The target is a bacterial plasmid stabilization protein.

Target sequence: MTPAFSVRTDAHFERLARPMRKHHRDFDGFFLRAVEILEIDPFNVTRSHPIKKLTDVPKGKGQYRLRLGRWRFRYDIYGQEVVLIYCGLRREDIYD

Starting antibody Fv, numbered sequentially along each chain: VH: QITLKESGPTLVKPTQTLTLTCTFSGFSLTTSFYGVSWIRQPPGKALEWLASIDAEDNKANNPSLKSRLTVTKDTSKNQVVLTMTNMDPVDTATYYCARTNNGGSHFIVFGIWGQGTLVTVSS VL: DIQMTQSPSSLSTSVGDRVTITCRASQDIGSYIAWYQQKPGKAPKLLIYAADMLKSGVASRFSGSGSGTDFTFTISSLQPEDVATYFCQQSRGGSVTFGQGTKLEIK

Predicted starting complex, target first:
Amino acid sequence: MTPAFSVRTDAHFERLARPMRKHHRDFDGFFLRAVEILEIDPFNVTRSHPIKKLTDVPKGKGQYRLRLGRWRFRYDIYGQEVVLIYCGLRREDIYD
Amino acid sequence: QITLKESGPTLVKPTQTLTLTCTFSGFSLTTSFYGVSWIRQPPGKALEWLASIDAEDNKANNPSLKSRLTVTKDTSKNQVVLTMTNMDPVDTATYYCARTNNGGSHFIVFGIWGQGTLVTVSS
Amino acid sequence: DIQMTQSPSSLSTSVGDRVTITCRASQDIGSYIAWYQQKPGKAPKLLIYAADMLKSGVASRFSGSGSGTDFTFTISSLQPEDVATYFCQQSRGGSVTFGQGTKLEIK
């Protein structure tokens, strides 16, 4: 079980994450799970992860969405690097 | 493909300063949620966390050992260095470095460990 | 500092048996407990984090549960390769502490 991708966050992600870490006791665990999944299979080649490529989202704006419990993470993939750009709680109206 | 390896002396005398280097590969200390930690284990005993350092140079030390510990990093060399002063025979232990996921203010987990290095403190 | 009291300190049981190890935190740590396996002469291996999240590549017979101060680690059906010492770990409050360990042996 060897990670094949590096994962990082951008400044927008960190601005969103700061209040989430402060106000939600479950964020850190799901963030760790997100990083673990994205280090290994960010394209969801195994089809074993709750990952969806979003339609009509340009690269740089979080083309992929990872759903973990009530948490949503969006990211883009550049070669072997995954960049997390969004984290948030379930918001039905954002995605449809 | 992520590895960490501890290096340094295996035998020190009481009162000497121990300096250990953790050299790692497969990740970089470039984001705030990755870090490197030092943990030790005396033979047959429990694990004891010593110190942690992250990409932003945030440091945490075991409060019972705080005055004896210094942790520093060289991001360009993928190295973290632990210095522990005034060594005593009770400090004889296997010393590990490990990749830390630091989820901000509340969560440190050690997902990937080095093989460890036994340091014996004896006159 | 938050103390982690782990029990039992040692355990001897048979292949196929269910194994239960507990940890109690001296303060509320939410779900922020991790469980490690350490085989003789080897570094610890992370099995479970955030109380119940199984690390990728870890066998499904391992599980964890609990929140607050009381936590349980379970091996649903003990296998010979599970002979090891098991540790719990918390990091709430800015420092890290481990339980004293449970040495697991096969009869």

All structures and binding outcomes here are computed predictions, not measurements.

## Round 1: heavy 103

What does heavy G103E do to binding?

Prediction: Reduced binding, so the starting design remains the template. Heavy G103, in CDR-H3, only grazes target R21, D28 and F31. Glutamate presses against all three and forms a salt bridge with R21, but also brings its negative charge near D28. That repulsion may outweigh the new bridge. Heavy Y34 also loses contact with target V35.

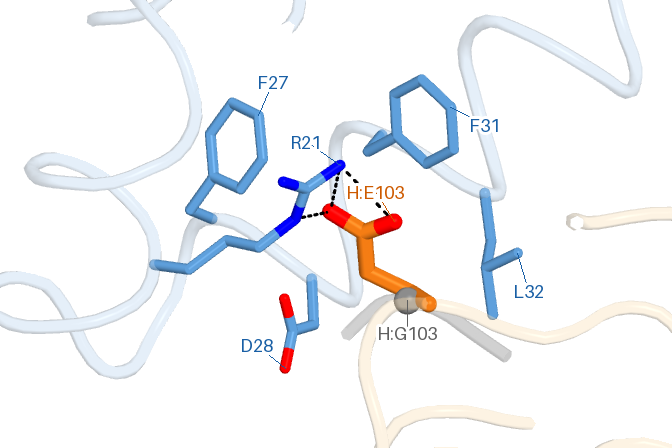
Heavy G103E, with the old residue in gray, the new one in orange and target R21, F27, D28, F31 and L32 in blue. Each close-up shows one of several predicted models, with close polar atoms joined by dashes; some don't hold up in repeat predictions, and the text doesn't count them.

## Round 2: heavy 33 and light 54

Does heavy F33G/light L54P push affinity up or down?

Prediction: Down, and the pair is dropped. Heavy F33 in CDR-H1 lies against target V7, R8, T9, F31 and V35, and glycine holds none of these contacts. In CDR-L2, proline loses the backbone hydrogen bond from light L54 to target R33. Either loss could be responsible.

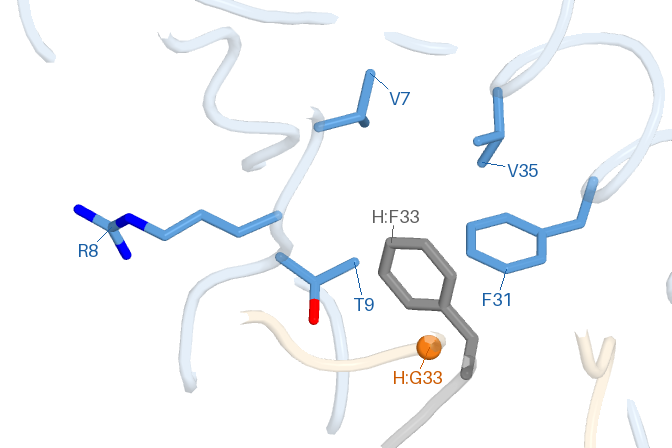
Heavy F33G with target V7, R8, T9, F31 and V35.

## Round 3: heavy 33 and 102

Is heavy F33V/N102S going to bind the target worse?

Prediction: No, better, and it becomes the template. Valine keeps only target R8 and V35 of phenylalanine's partners. In CDR-H3, serine brushes target F31 and L32, where asparagine has no lasting contact, while heavy Y34 trades target V35 for S6. A compact hydrophobic residue seems sufficient at heavy 33, though neither mutation can take the credit alone.

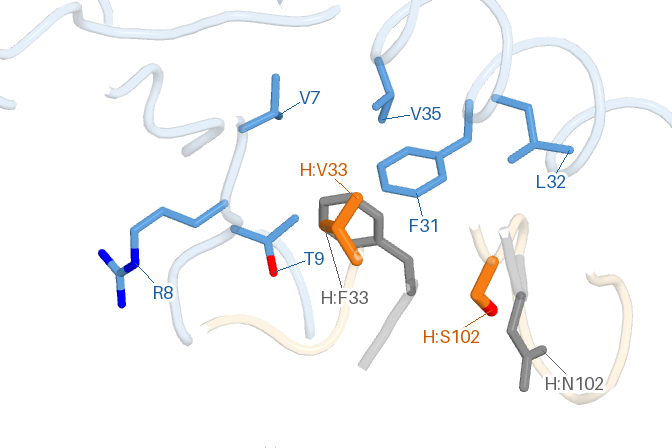
Heavy F33V/N102S with target V7, R8, T9, F31, L32 and V35.

## Round 4: light 53

Is light M53F worth pursuing for binding?

Prediction: Not for binding, which is about unchanged, so the template keeps methionine. Both side chains at this CDR-L2 position rest on G29, F30 and R33 of a target helix. The aromatic ring reaches no new partner, which may be why it adds nothing.

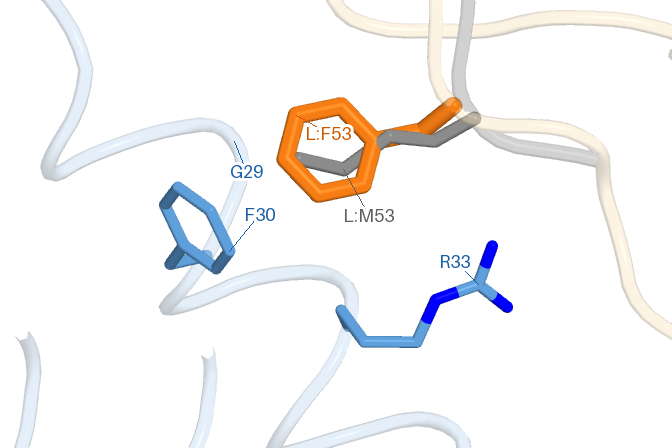
Light M53F with target G29, F30 and R33.

## Round 5: heavy 105 and light 30

Could heavy S105G/light G30M weaken the interaction?

Prediction: Unlikely; it should stay similar, and the template stands. Glycine in CDR-H3 gives up serine's faint contact with target R21. In CDR-L1, methionine leans on target R25, which the original glycine only skims. These changes may be minor, or they may cancel.

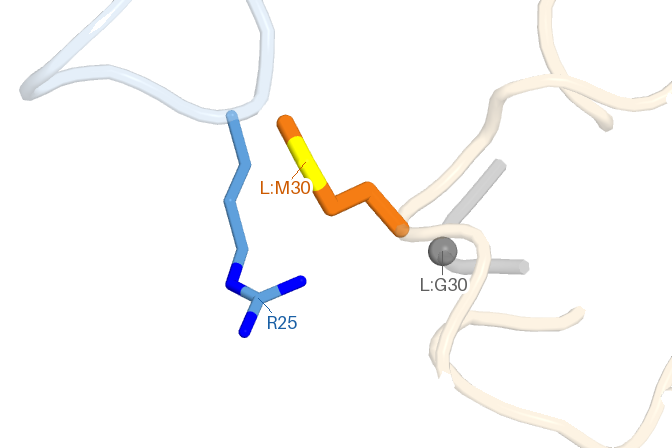
Light G30M with target R25.

## Round 6: light 54

What is the binding consequence of light L54N?

Prediction: Essentially unaltered binding, so leucine stays. In this comparison leucine only grazes target R33, whereas asparagine makes a backbone hydrogen bond to it. Nearby, light S56 loses a hydrogen bond to target E36, so one polar contact may simply replace another.

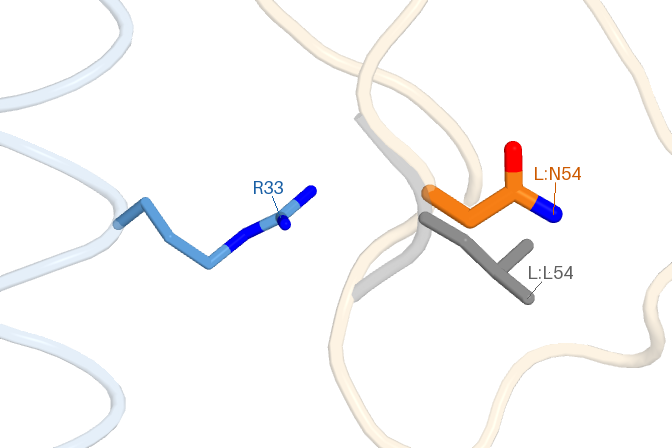
Light L54N with target R33.

## Round 7: light 56

Which way does light S56I move affinity?

Prediction: Up, and the mutation joins the template. Serine in CDR-L2 contacts only target E36. Isoleucine gives up the side-chain hydrogen bond to it, keeps the backbone bond and the packing, and also reaches target I37 and I40. Covering these hydrophobic helix residues probably more than repays the lost bond.

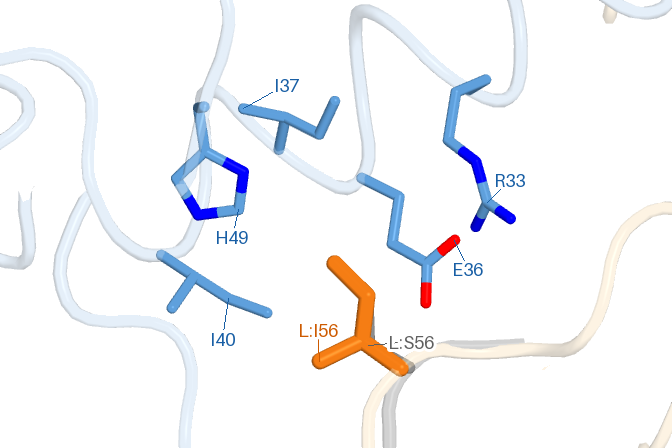
Light S56I with target R33, E36, I37, I40 and H49.

## Round 8: light 32 and 49

Will light Y32F/Y49W bind the target worse?

Prediction: No, about equally, and both tyrosines stay. Without its hydroxyl, light 32 in CDR-L1 loses a hydrogen bond to the backbone of target R25 but still touches target D28. At framework position 49, tryptophan keeps the packing on target L32, R33 and E36, but swaps hydrogen bonds to R33 and E36 for packing and a hydrogen bond at the G29 backbone. Light I56 also loses target I37 and I40, so gains and losses may balance.

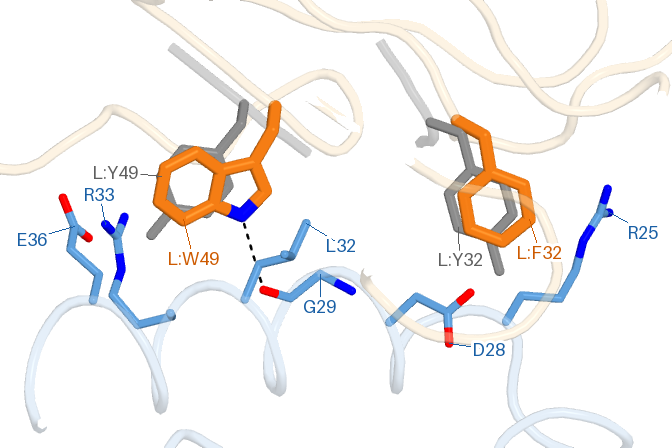
Light Y32F/Y49W with target R25, D28, G29, L32, R33 and E36.

## Round 9: light 54

Does light L54W merit pursuing for binding?

Prediction: No, it binds worse and is dropped. Tryptophan makes the same backbone hydrogen bond to target R33 as leucine does in this template. Elsewhere, light M53 comes away from target R33, and light Y32 loses its bond to target R25. The bulky ring may disturb its neighbours while gaining nothing itself.

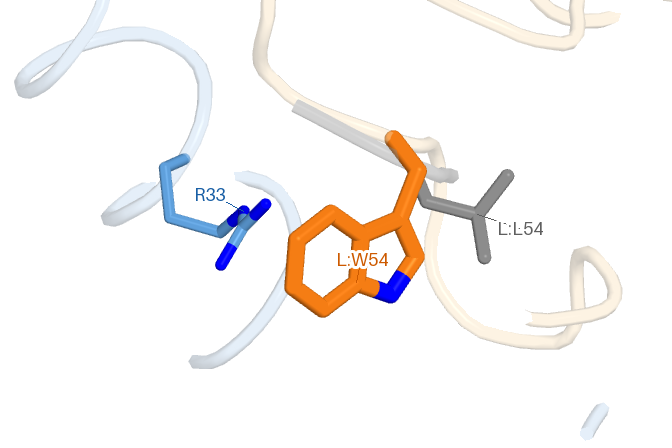
Light L54W with target R33.

## Round 10: heavy 102 and light 53

Might heavy S102I/light M53L loosen the interaction?

Prediction: Probably not; it should hold about steady, and the template is unchanged. Isoleucine, like serine, only brushes target F31 and L32. Leucine keeps methionine's contacts with target G29 and R33 but loses F30, while heavy F107 picks up target G29. Much the same surface seems to be covered.

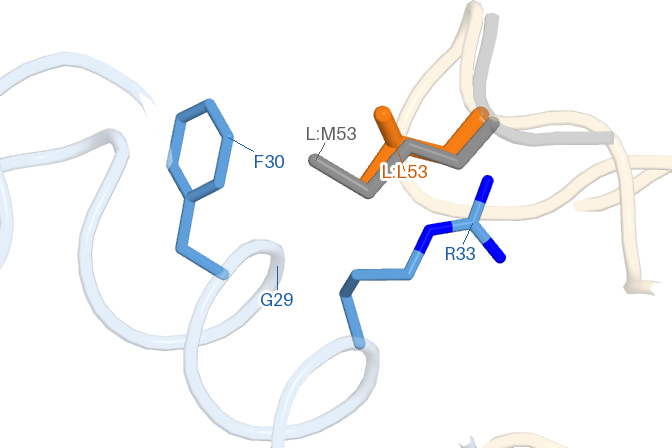
Light M53L with target G29, F30 and R33.

## Round 11: heavy 103 and light 56

How does heavy G103R/light I56D affect binding?

Prediction: Reduced binding, so neither is kept. Arginine replaces glycine's glancing contacts with a salt bridge to target E14, and heavy H106 gains a hydrogen bond to target D28. Aspartate, however, loses isoleucine's hold on target I37 and I40 and puts a negative charge beside target E36. That is a plausible cause, although the arginine may contribute too.

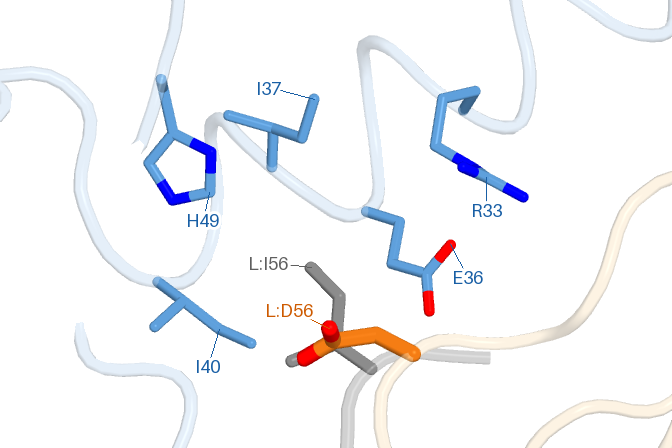
Light I56D with target R33, E36, I37, I40 and H49.

## Round 12: heavy 103 and light 55

Does heavy G103A/light K55Q raise or lower affinity?

Prediction: Neither, it seems, and the template stands. Alanine settles against target D28 and F31, which glycine only skims. In CDR-L2, glutamine has as little contact with target R33 and E36 as lysine does. Any gain may be offset as heavy V109 leaves target L32 and light Y32 loses its bond to target R25.

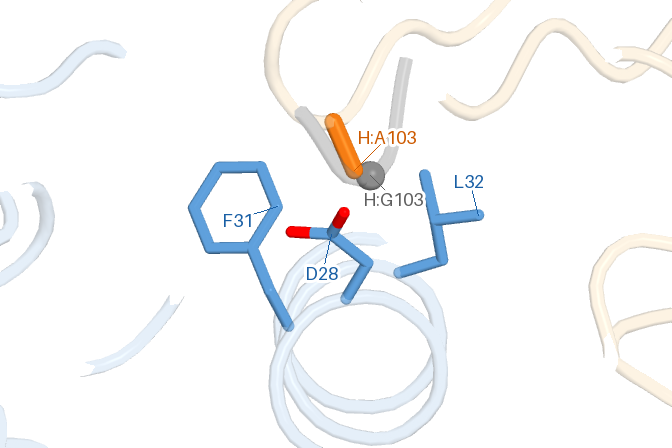
Heavy G103A with target D28, F31 and L32.

## Round 13: heavy 106

Is heavy H106S going to bind less well?

Prediction: No, about equally, so histidine stays. Neither residue at this CDR-H3 position keeps a stable contact with the target. The hydrogen bond from light Y32 to target R25 disappears again, which suggests that it is dispensable.

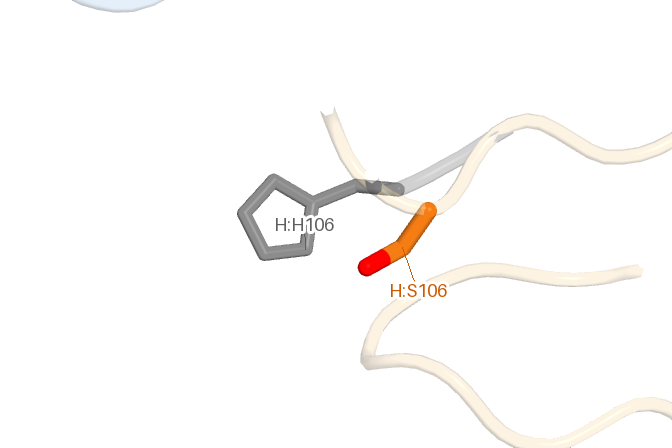
Heavy H106S, with no target residue near enough to draw.

## Round 14: heavy 102 and light 53

Is heavy S102Y/light M53Q worth taking further?

Prediction: Not for binding, which stays about the same, so the pair is set aside. Even tyrosine does no more than serine to engage target F31 and L32. Glutamine exchanges methionine's packing on target G29, F30 and R33 for a hydrogen bond to R33, and heavy F107 gains target G29. Light 53 appears to accept polar as well as hydrophobic contact.

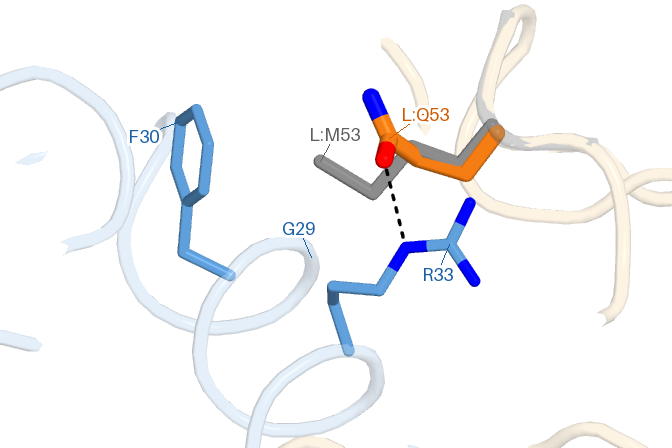
Light M53Q with target G29, F30 and R33.

## Round 15: heavy 31 and 99

Could heavy T31W/R99Y weaken the interaction?

Prediction: Yes, it likely does, and the template keeps both residues. Tryptophan in CDR-H1 retains threonine's contact with target R8 and adds E81. In CDR-H3, tyrosine turns arginine's salt bridge with target E39 into a hydrogen bond. Losing the charge pair may cost more than the extra packing returns, though the two mutations are not separated.

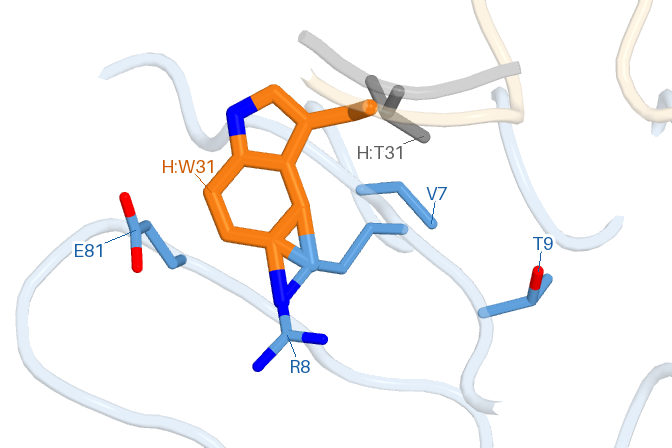
Heavy T31W with target V7, R8, T9 and E81.

## Round 16: heavy 99 and light 55

What does heavy R99N/light K55H mean for binding?

Prediction: Greatly reduced binding, and the pair is dropped. Asparagine loses the salt bridge to target E39 and finds no other partner. Histidine packs and hydrogen bonds with target E36, which lysine only grazes, while contacts elsewhere with target P3 and R25 are lost. Together with round 15, this points to the charge pair at heavy R99, without clearing the histidine.

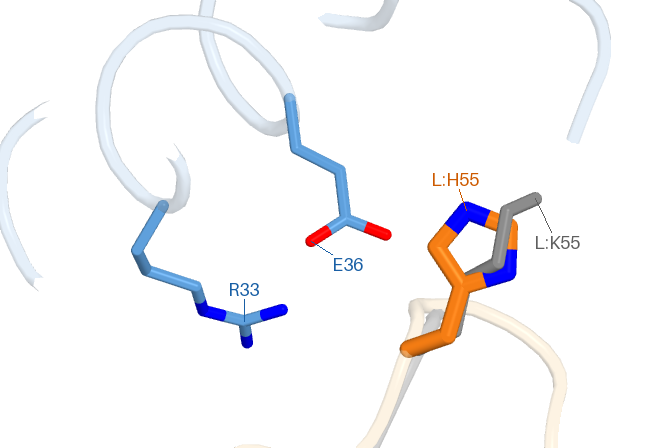
Light K55H with target R33 and E36.

## Round 17: heavy 33 and light 55

Does heavy V33N/light K55N send affinity up or down?

Prediction: Far down, so the template stands. Asparagine at heavy 33 touches target F31 in place of V35. Light 55 remains only faintly in touch with target R33 and E36. A polar amide may be poorly suited to the hydrophobic patch by heavy 33, but these modest contact changes do not fully explain so large a drop, and either mutation could contribute.

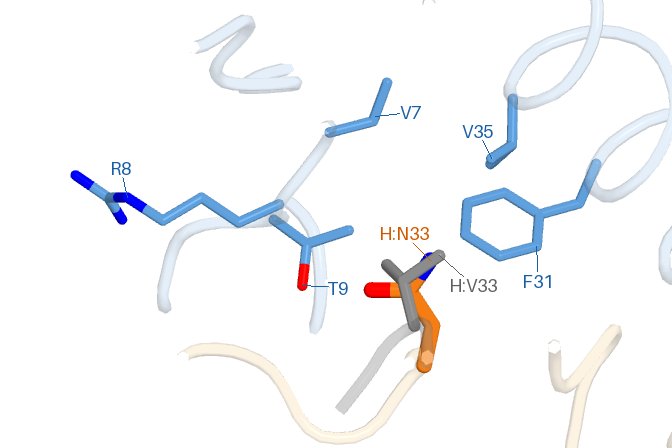
Heavy V33N with target V7, R8, T9, F31 and V35.

## Which design comes out best?

The best design carries heavy F33V/N102S and light S56I. It is predicted to bind far better than the starting design, and its interface is modelled with confidence.

Final sequence: VH: QITLKESGPTLVKPTQTLTLTCTFSGFSLTTSVYGVSWIRQPPGKALEWLASIDAEDNKANNPSLKSRLTVTKDTSKNQVVLTMTNMDPVDTATYYCARTNSGGSHFIVFGIWGQGTLVTVSS VL: DIQMTQSPSSLSTSVGDRVTITCRASQDIGSYIAWYQQKPGKAPKLLIYAADMLKIGVASRFSGSGSGTDFTFTISSLQPEDVATYFCQQSRGGSVTFGQGTKLEIK

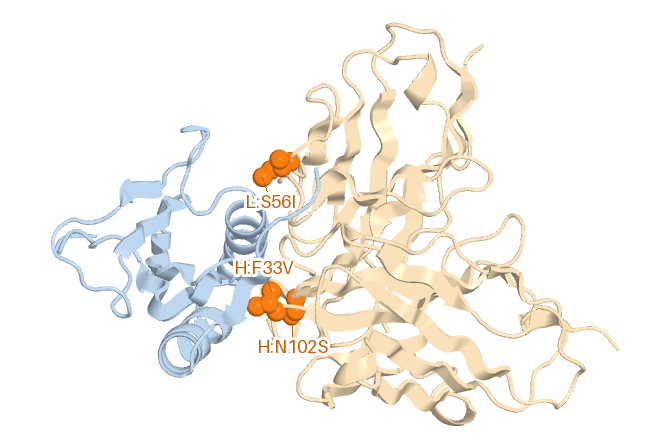
The whole final complex, with the target in pale blue, the binder in pale orange and the side chains that differ from the start as orange spheres.

## What does this target want from a binder?

The predictions favor hydrophobic contact along the target's helical stretch from D28 to I40, supported by a few polar bonds. They favor isoleucine at light 56 to reach target I37 and I40. They also point to a compact hydrophobic residue at heavy 33 against target V35, and to arginine at heavy 99 opposite target E39, although both lessons come from paired mutations.

Around these positions, the modelled interface has heavy F107 and V109 covering target L32, heavy Y34 hydrogen bonding to target E39, and light D28 pairing with target R25; none of these is mutated. An aromatic residue at light 49 spans target L32, R33 and E36. Heavy 102, heavy 106 and light 53 tolerate the replacements tried, with no clear predicted gain beyond the pair in round 3.

The predictions favor keeping heavy 103 small, and argue against glutamate there or tryptophan at light 54. With the caution due to paired mutations, they also discourage glycine or asparagine at heavy 33, removing the positive charge at heavy 99, and placing aspartate at light 56 beside target E36.